Editing a minibinder against a YdhG-like protein

The surface that the binder covers is a stretch of β-sheet and the loops around it, offering aromatic and aliphatic side chains interspersed with polar groups. It belongs to a YdhG-like domain-containing protein from Lactobacillaceae, and the binder is a helical miniprotein of 63 residues. All structures and outcomes described here come from computation, and none has been measured.

Target sequence: MAKFETLAAFLDSIPGPTNRQKLTDLIAWIPTQFPQLELRIAWNQPMFTDHGTFIIGFSAAKNHIAVAVEDFTLEHFRETISAAGYASTKRLFQMRWDQEWSQSLLKQLIAFNITDKQGVDAFWRKA

Starting binder: MDEKKINEGADFFKANGYENMDVILLAPAVGDKLKEKGVDKETTKYITDFLLATADRMKEREQ

Predicted complex (target, then binder):
């Protein structure tokens, strides 16, 4: 299996230049809004952290961008996510490649996690 | 890590509506639960590593 050690390697793995550009633009946009976030590749997926704790992560599936914000935040915003037009799995929501990604929704999710996880030292929330 | 069991796990998760990122997120949740139940660190790491290997296999198969 290909291992992606850099963001560029991850993005190059996305088939289709339009889809690749869409996720490239999204990932580039996040630091313009939240410059304190640090990007890393974890489990072959781009993930943004704040002081070492997970804030938001992405994967590229055939038909959609999968977005992870942890179960707590996903449940808290479930109706807002649905109203924005995005389907959800148990632990993710999905932005199809043919949908526009919502800046307003992403800002809300990221800001919520930054605030709620200020005291979290571990990468993931504890149960 | 046993390739046959990883393939079987990937089949199981796909059949139950999981995608690879779901399983990546599941791994730490399972790890926390195992620790709460008193499962030793080595066994906990083995199980969570197995889940992450399964997620990798699911991603490979999307190609």
């Amino acid at each position: 299996m290909a291992k992606f050690e850099t963001l560029a390697a991850f993005l190059d793995s996305i088939p289709g230049p339009t889809n690749r550009q869409k996720l490239t633009d999204l990932i580039a946009w996040i630091p313009t809004q939240f410059p304190q976030l640090e990007l890393r590749i974890a489990w072959n997926q781009p993930m943004f952290t704040d002081h070492g704790t997970f804030i938001i992560g992405f994967s590229a599936a055939k038909n959609h961008i999968a977005v992870a914000v942890e179960d707590f935040t996903l449940e808290h915003f479930r109706e807002t996510i649905s109203a924005a037009g995005y389907a959800s799995t148990k632990r993710l929501f999905q932005m199809r490649w043919d949908q526009e990604w919502s800046q307003s929704l992403l800002k809300q999710l990221i800001a919520f996690n930054i605030t709620d996880k200020q005291g979290v030292d571990a990468f993931w929330r504890k149960a | 890590m046993d390739e046959k069991k990883i393939n079987e796990g990937a089949d199981f998760f796909k059949a139950n509506g999981y995608e690879n990122m779901d399983v990546i997120l599941l791994a730490p949740a399972v790890g926390d639960k195992l620790k709460e139940k008193g499962v030793d660190k080595e066994t906990t790491k083995y199980i969570t590593d197995f889940l992450l290997a399964t997620a990798d296999r699911m991603k490979e198969r999307e190609q």

At the outset, the binder's second helix lays Met21, Ile24, Leu25 and Pro28 across a target patch that includes Trp43, Leu92 and Trp124. Its third helix runs toward the target's N-terminus. Each variant is made from, and compared with, the parent sequence, meaning the leading design at that point. Edits always refer to the binder.

The first variant, p.Gln63Phe, is predicted to be neutral. The binder's terminal glutamine has no stable partner, whereas phenylalanine rests against target Pro15, Ala60 and Ala61. A contact made by a mobile chain end may be worth little, and the edit is not kept.

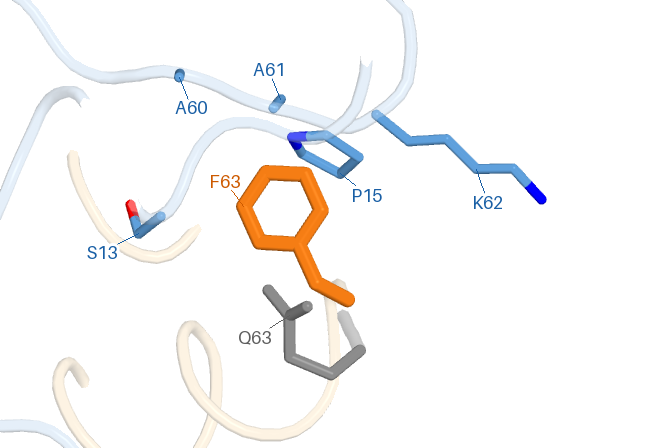
The p.Gln63Phe edit near target Pro15, Ala60 and Ala61, with the old side chain gray, the new one orange and target residues blue. Dashes in these pictures mark polar contacts in a single prediction; the text goes by what most predictions agree on, which may be fewer bonds.

With p.Asp22Pro, the modelled interface deteriorates sharply. In the parent sequence, Asp22 hydrogen-bonds to target Thr89 and the backbone of target Arg91, but the variant cannot be placed reliably. Proline lacks the carboxylate and constrains the backbone, either of which could be responsible.

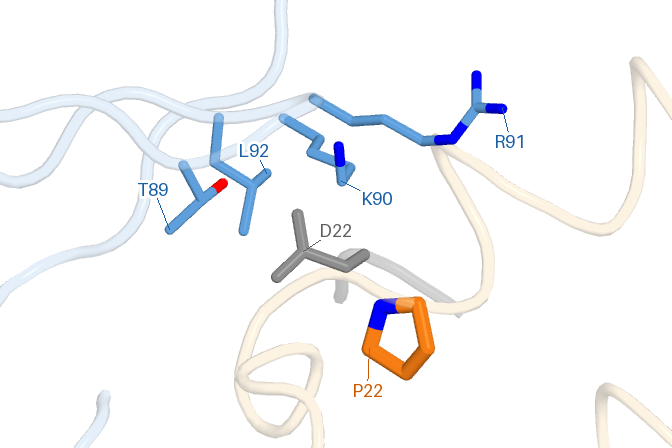
The p.Asp22Pro variant laid onto the earlier pose, beside target Thr89, Arg91 and Leu92.

Together, p.Asp22Glu and p.Lys59Phe are predicted to boost binding greatly. Glu22 keeps the hydrogen bond to target Thr89 and the contact with Leu92, though not the bond to Arg91. Position 59 trades a hydrogen bond to the backbone of target Ala60 for packing against target Phe4, Asn44 and Gln45. Binder Asp56 also gains a bond to target Asn44. The credit cannot be divided between the edits, and both enter the parent sequence.

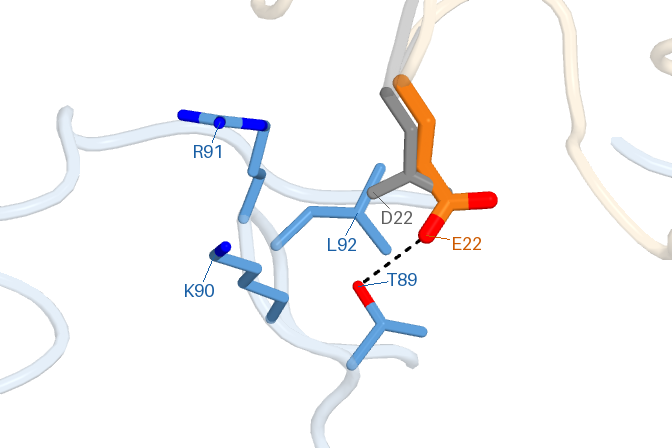
The p.Asp22Glu edit beside target Thr89, Lys90, Arg91 and Leu92.

The pair p.Leu25Pro and p.Pro28Leu is predicted to be strongly deleterious. Leu25 normally nestles among target Ala68, Arg91, Leu92 and Trp124, with Pro28 also against Trp124. No dependable binding arrangement emerges for the variant. Moving the proline plausibly distorts the helix while removing a well-buried leucine.

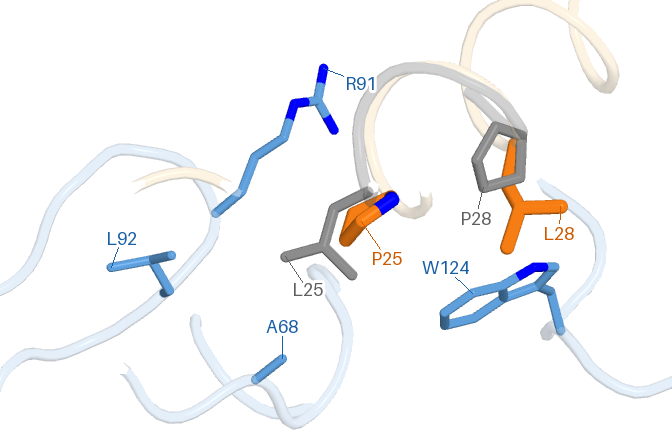
The p.Leu25Pro and p.Pro28Leu variant laid onto the earlier pose, near target Ala68, Leu92 and Trp124.

Tried on the updated parent sequence, p.Gln63Phe leaves the modelled interface about as good as before. Here Gln63 touches target Phe4 and hydrogen-bonds to Ser13, and phenylalanine exchanges these partners for target Pro15, Ala60 and Ala61. Binder Phe59 meanwhile loses touch with target Asn44 and Gln45. Gains and losses appear to cancel, and glutamine stays.

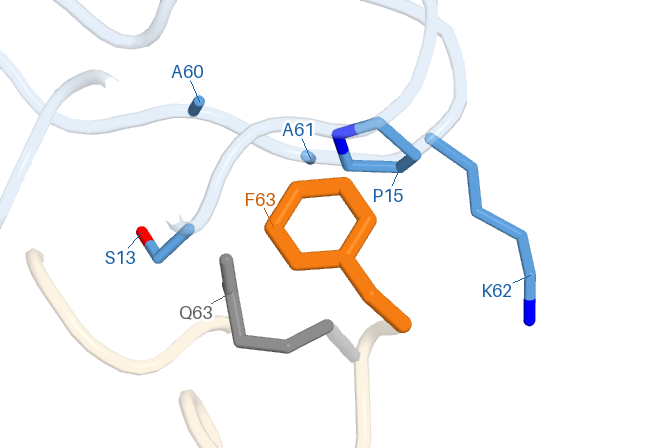
The p.Gln63Phe edit near target Ser13, Pro15 and Ala61, with the old binder laid onto the new pose.

With p.Leu52His, the modelled interface improves. Both side chains lie against target Trp43, and binder Ile24 now also reaches target Trp124. A flat, polar imidazole may suit the tryptophan's indole better than leucine does, although the contacts do not establish this. His52 joins the parent sequence.

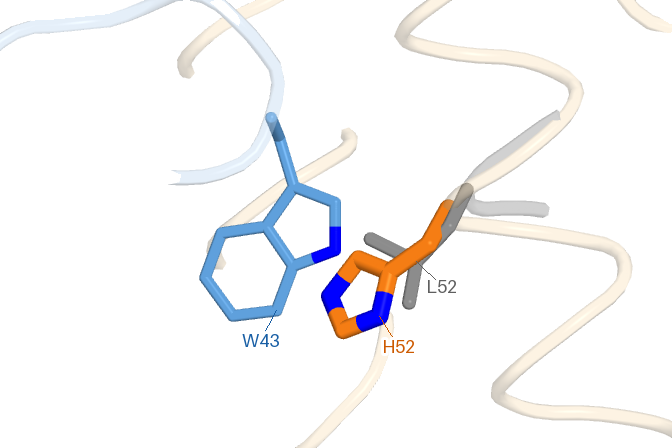
The p.Leu52His edit next to target Trp43.

The edit p.Leu26Met is predicted to be neutral. Leucine and methionine alike only graze target Arg91, so this exchange of hydrophobic side chains probably happens too far out to matter. Leucine is retained.

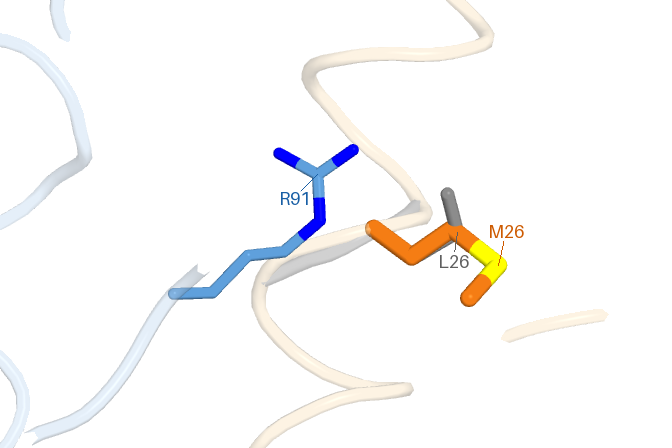
The p.Leu26Met edit next to target Arg91.

For p.Phe59Thr, predicted binding is essentially unchanged. Threonine still meets target Phe4 and Asn44, and it hydrogen-bonds to target Gln45, which the ring simply rested against. An aromatic side chain therefore seems dispensable here, perhaps because a polar contact can compensate. The parent sequence keeps Phe59.

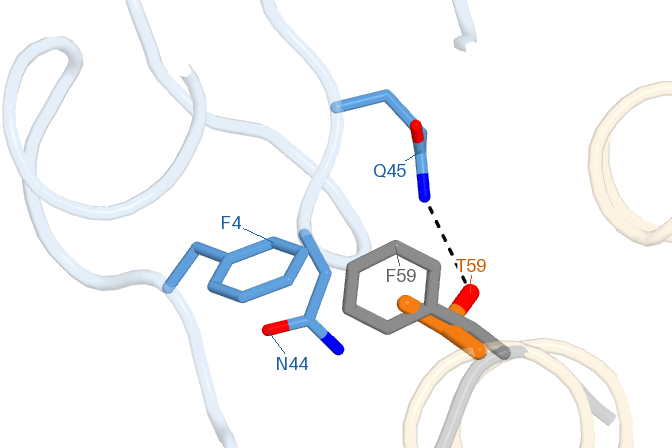
The p.Phe59Thr edit among target Phe4, Asn44 and Gln45.

Combining p.Leu25Phe with p.Gln63Leu is predicted to diminish binding severely. Phe25 keeps target Ala68 and Trp124 but turns from Arg91 and Leu92 toward Met47 and Phe54. Leu63 gives up target Phe4 and merely brushes Ser13. Binder Met21 loses target Met47, and binder Asp32 loses its hydrogen bond to the backbone of target Ala127. Crowding by the larger ring is a reasonable suspicion, but the edits are not tested separately.

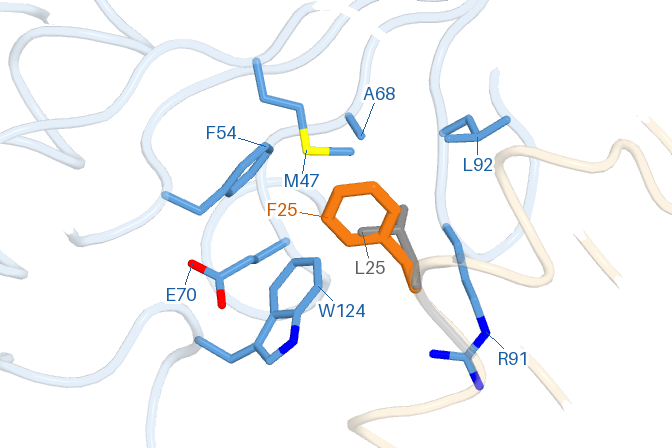
The p.Leu25Phe edit among target Met47, Phe54, Ala68, Leu92 and Trp124.

Under p.Ile24Arg and p.His52Phe, the modelled interface deteriorates greatly. Ile24 had bridged target Trp43 and Trp124, with His52 also on Trp43, and the variant finds no convincing placement. Burying arginine's charge in that hydrophobic space could be costly, though a contribution from Phe52 cannot be excluded.

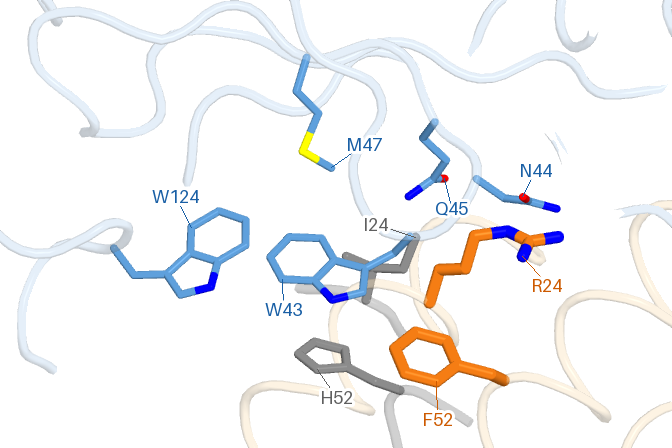
The p.Ile24Arg and p.His52Phe edits near target Trp43, Met47 and Trp124.

The variant carrying p.Glu22Leu and p.Phe59Leu is predicted to be highly deleterious. Its position on the target is too uncertain for contacts to be read. Leucine cannot reproduce the hydrogen bond from Glu22 to target Thr89. Since position 59 tolerates threonine, suspicion leans toward position 22, without proof.

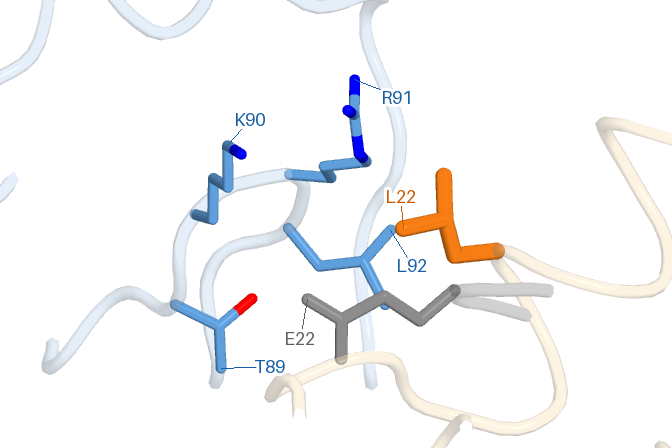
The p.Glu22Leu edit beside target Thr89, Arg91 and Leu92.

Next, p.Phe59His with p.Glu60Asp is predicted to diminish binding. His59 touches target Phe4 and Asn44 and hydrogen-bonds to Gln45, much as threonine does, while Asp60 makes firmer contact with target Met1 than glutamate did. These contacts do not explain the decline.

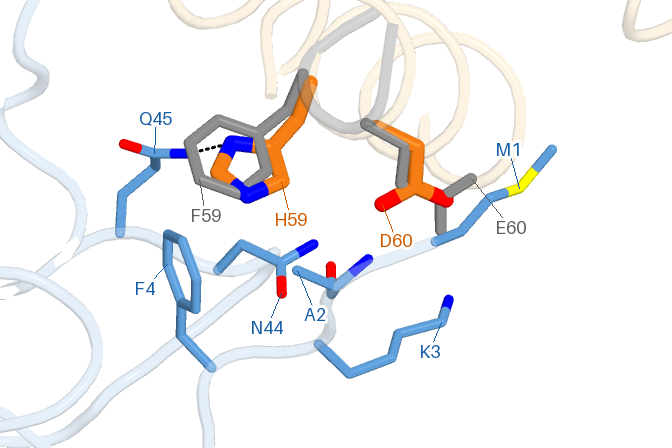
The p.Phe59His and p.Glu60Asp edits near target Met1, Phe4, Asn44 and Gln45.

The modelled interface deteriorates with p.Glu19His and p.Asp32Tyr. Glu19 hydrogen-bonds to target His64 and Gln94, whereas histidine only skims nearby target residues, including Ser59 and Leu92. Tyr32 leans on target Lys126 in place of aspartate's bond to the Ala127 backbone. Each edit removes a hydrogen-bonding carboxylate, so either may contribute.

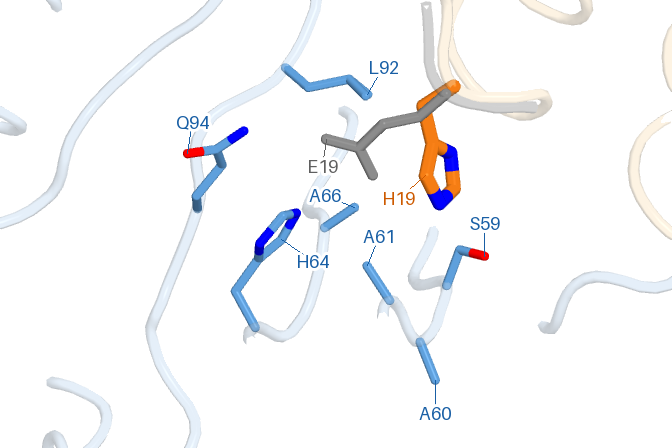
The p.Glu19His edit near target Ser59, His64, Leu92 and Gln94.

On its own, p.Ile24Met is predicted to be strongly deleterious. The contacts of Ile24 with target Trp43 and Trp124 give way to an unresolved binding arrangement. Methionine is hydrophobic too, which suggests that this site needs isoleucine's compact, branched shape. Arginine, also long and flexible, fits that reading.

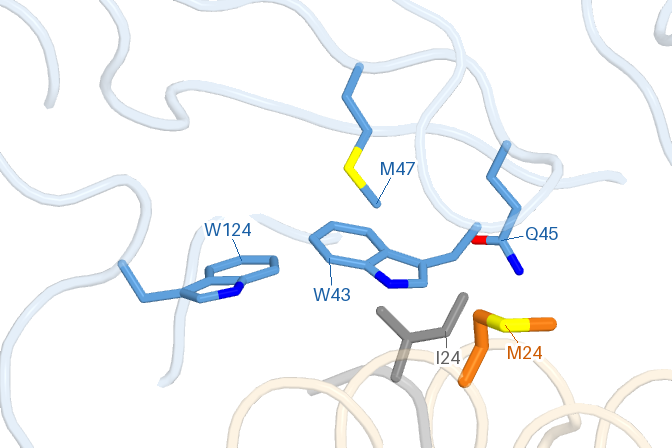
The p.Ile24Met edit near target Trp43, Met47 and Trp124.

Introducing p.Asn20Gln and p.Glu60Pro is predicted to diminish binding markedly. Gln20 turns a glancing contact with target Gln45 into a hydrogen bond, while Pro60 has no lasting partner. Binder Asp56 loses its bond to target Asn44, and binder Phe59 leaves target Asn44 and Gln45. Proline may disturb the third helix, but the edit at position 20 could also be involved.

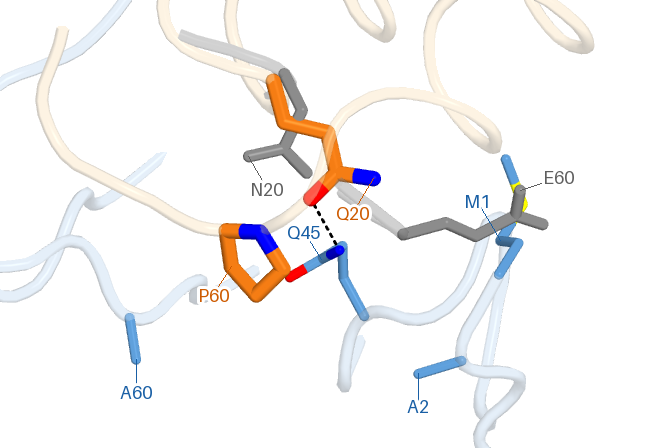
The p.Asn20Gln and p.Glu60Pro edits near target Met1, Gln45 and Ala60.

The single edit p.Glu19Tyr makes the modelled interface deteriorate substantially. Tyrosine lies against target Ala61 and His64, but glutamate's hydrogen bonds to His64 and Gln94 are gone. As with histidine at this position, a ring seems a poor substitute for a well-placed carboxylate.

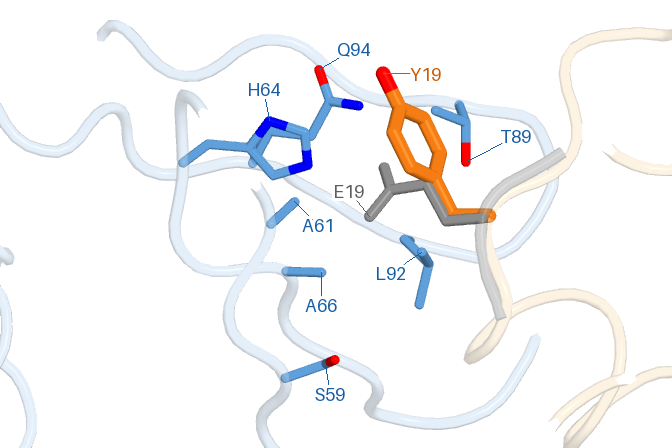
The p.Glu19Tyr edit near target Ala61, His64 and Gln94.

For p.Glu22Gln, the prediction is strongly deleterious. The binder shifts, so that residue 22 leaves target Thr89 and Leu92, touches target Met47 and bonds through its own backbone to target Gln45. Binder Asp32 also loses its bond to target Ala127. Glutamine is close to glutamate in shape but uncharged, so the negative charge probably matters, perhaps because target Lys90 and Arg91 are nearby. This agrees with the proline and leucine variants at this position.

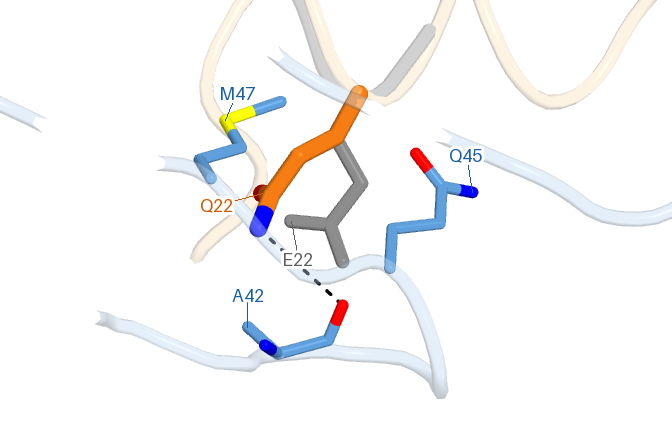
The p.Glu22Gln edit near target Ala42, Gln45 and Met47, with the old binder laid onto the new pose.

The edit p.Asn20His is predicted to diminish binding. Histidine hydrogen-bonds to target Gln45, which asparagine hardly reaches, but binder Met21, Ile24 and Asp56 lose target Ala68, Trp124 and Asn44, respectively. The glutamine variant shows the same gain at Gln45 and loss at Asn44, so a larger residue here may buy its bond by nudging other contacts apart.

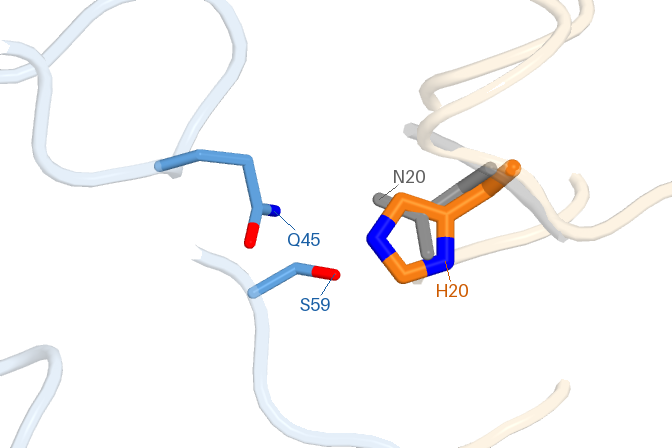
The p.Asn20His edit beside target Gln45 and Ser59.

With p.Asp56Glu, the modelled interface improves. Aspartate hydrogen-bonds to target Asn44, whereas glutamate bonds to it through its own backbone and also lies against target Ala2 and Trp43. Binder Phe59 gains target Phe10, binder Glu60 gains target Phe4, and binder Asn20 bonds to target Ser59. The longer side chain may seat the third helix more snugly, and the edit is kept.

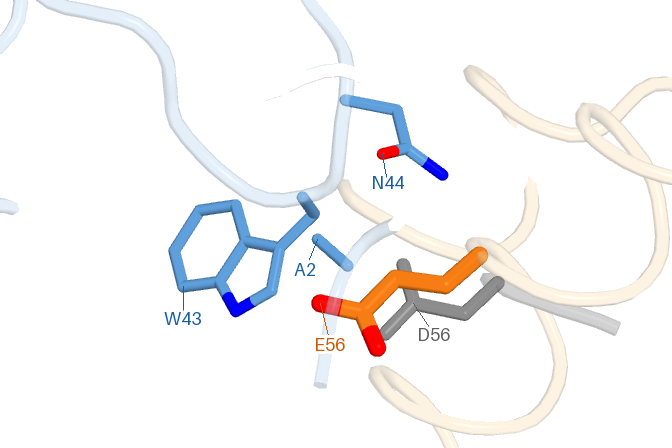
The p.Asp56Glu edit among target Ala2, Trp43 and Asn44.

That variant is the best design overall. It carries p.Asp22Glu, p.Leu52His, p.Asp56Glu and p.Lys59Phe, its interface is modelled with confidence, and it is predicted to bind far better than the starting binder.

Final binder: MDEKKINEGADFFKANGYENMEVILLAPAVGDKLKEKGVDKETTKYITDFLHATAERMFEREQ

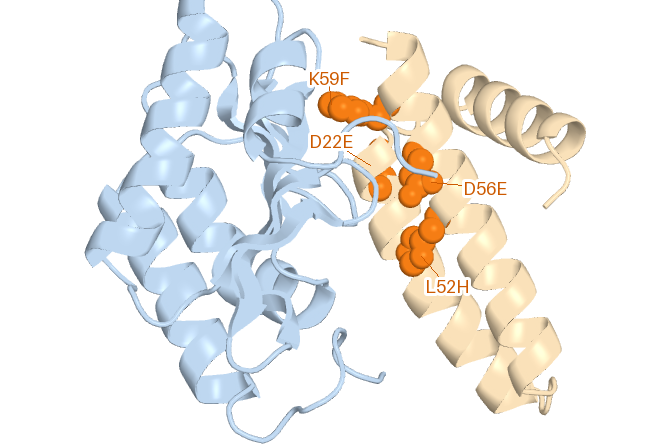
The final complex, with the target pale blue, the binder pale orange and side chains that differ from the start as orange spheres.

For this target, the predictions favor a closely fitted hydrophobic core on the binder's second helix. Branched Ile24 sits between target Trp43 and Trp124, and Leu25 meets target Ala68, Leu92 and Trp124. Met21 and Pro28 complete the core, though neither is edited alone. Beside it, the predictions favor acidic residues: Glu19 facing target His64 and Gln94, and Glu22 facing target Thr89. Binder position 20 does best as the small, polar asparagine.

On the third helix, the predictions favor His52 against target Trp43 and Glu56 by target Trp43 and Asn44. Position 59 accepts phenylalanine or threonine near target Phe4, and positions 26 and 63 show some freedom. The predictions argue against removing the carboxylates at 19 and 22, putting long flexible side chains at 24, enlarging residue 20 or adding prolines to the contacting helices. Extra bulk at 25 is also suspect, and a new hydrogen bond offers little when established contacts are lost to make it.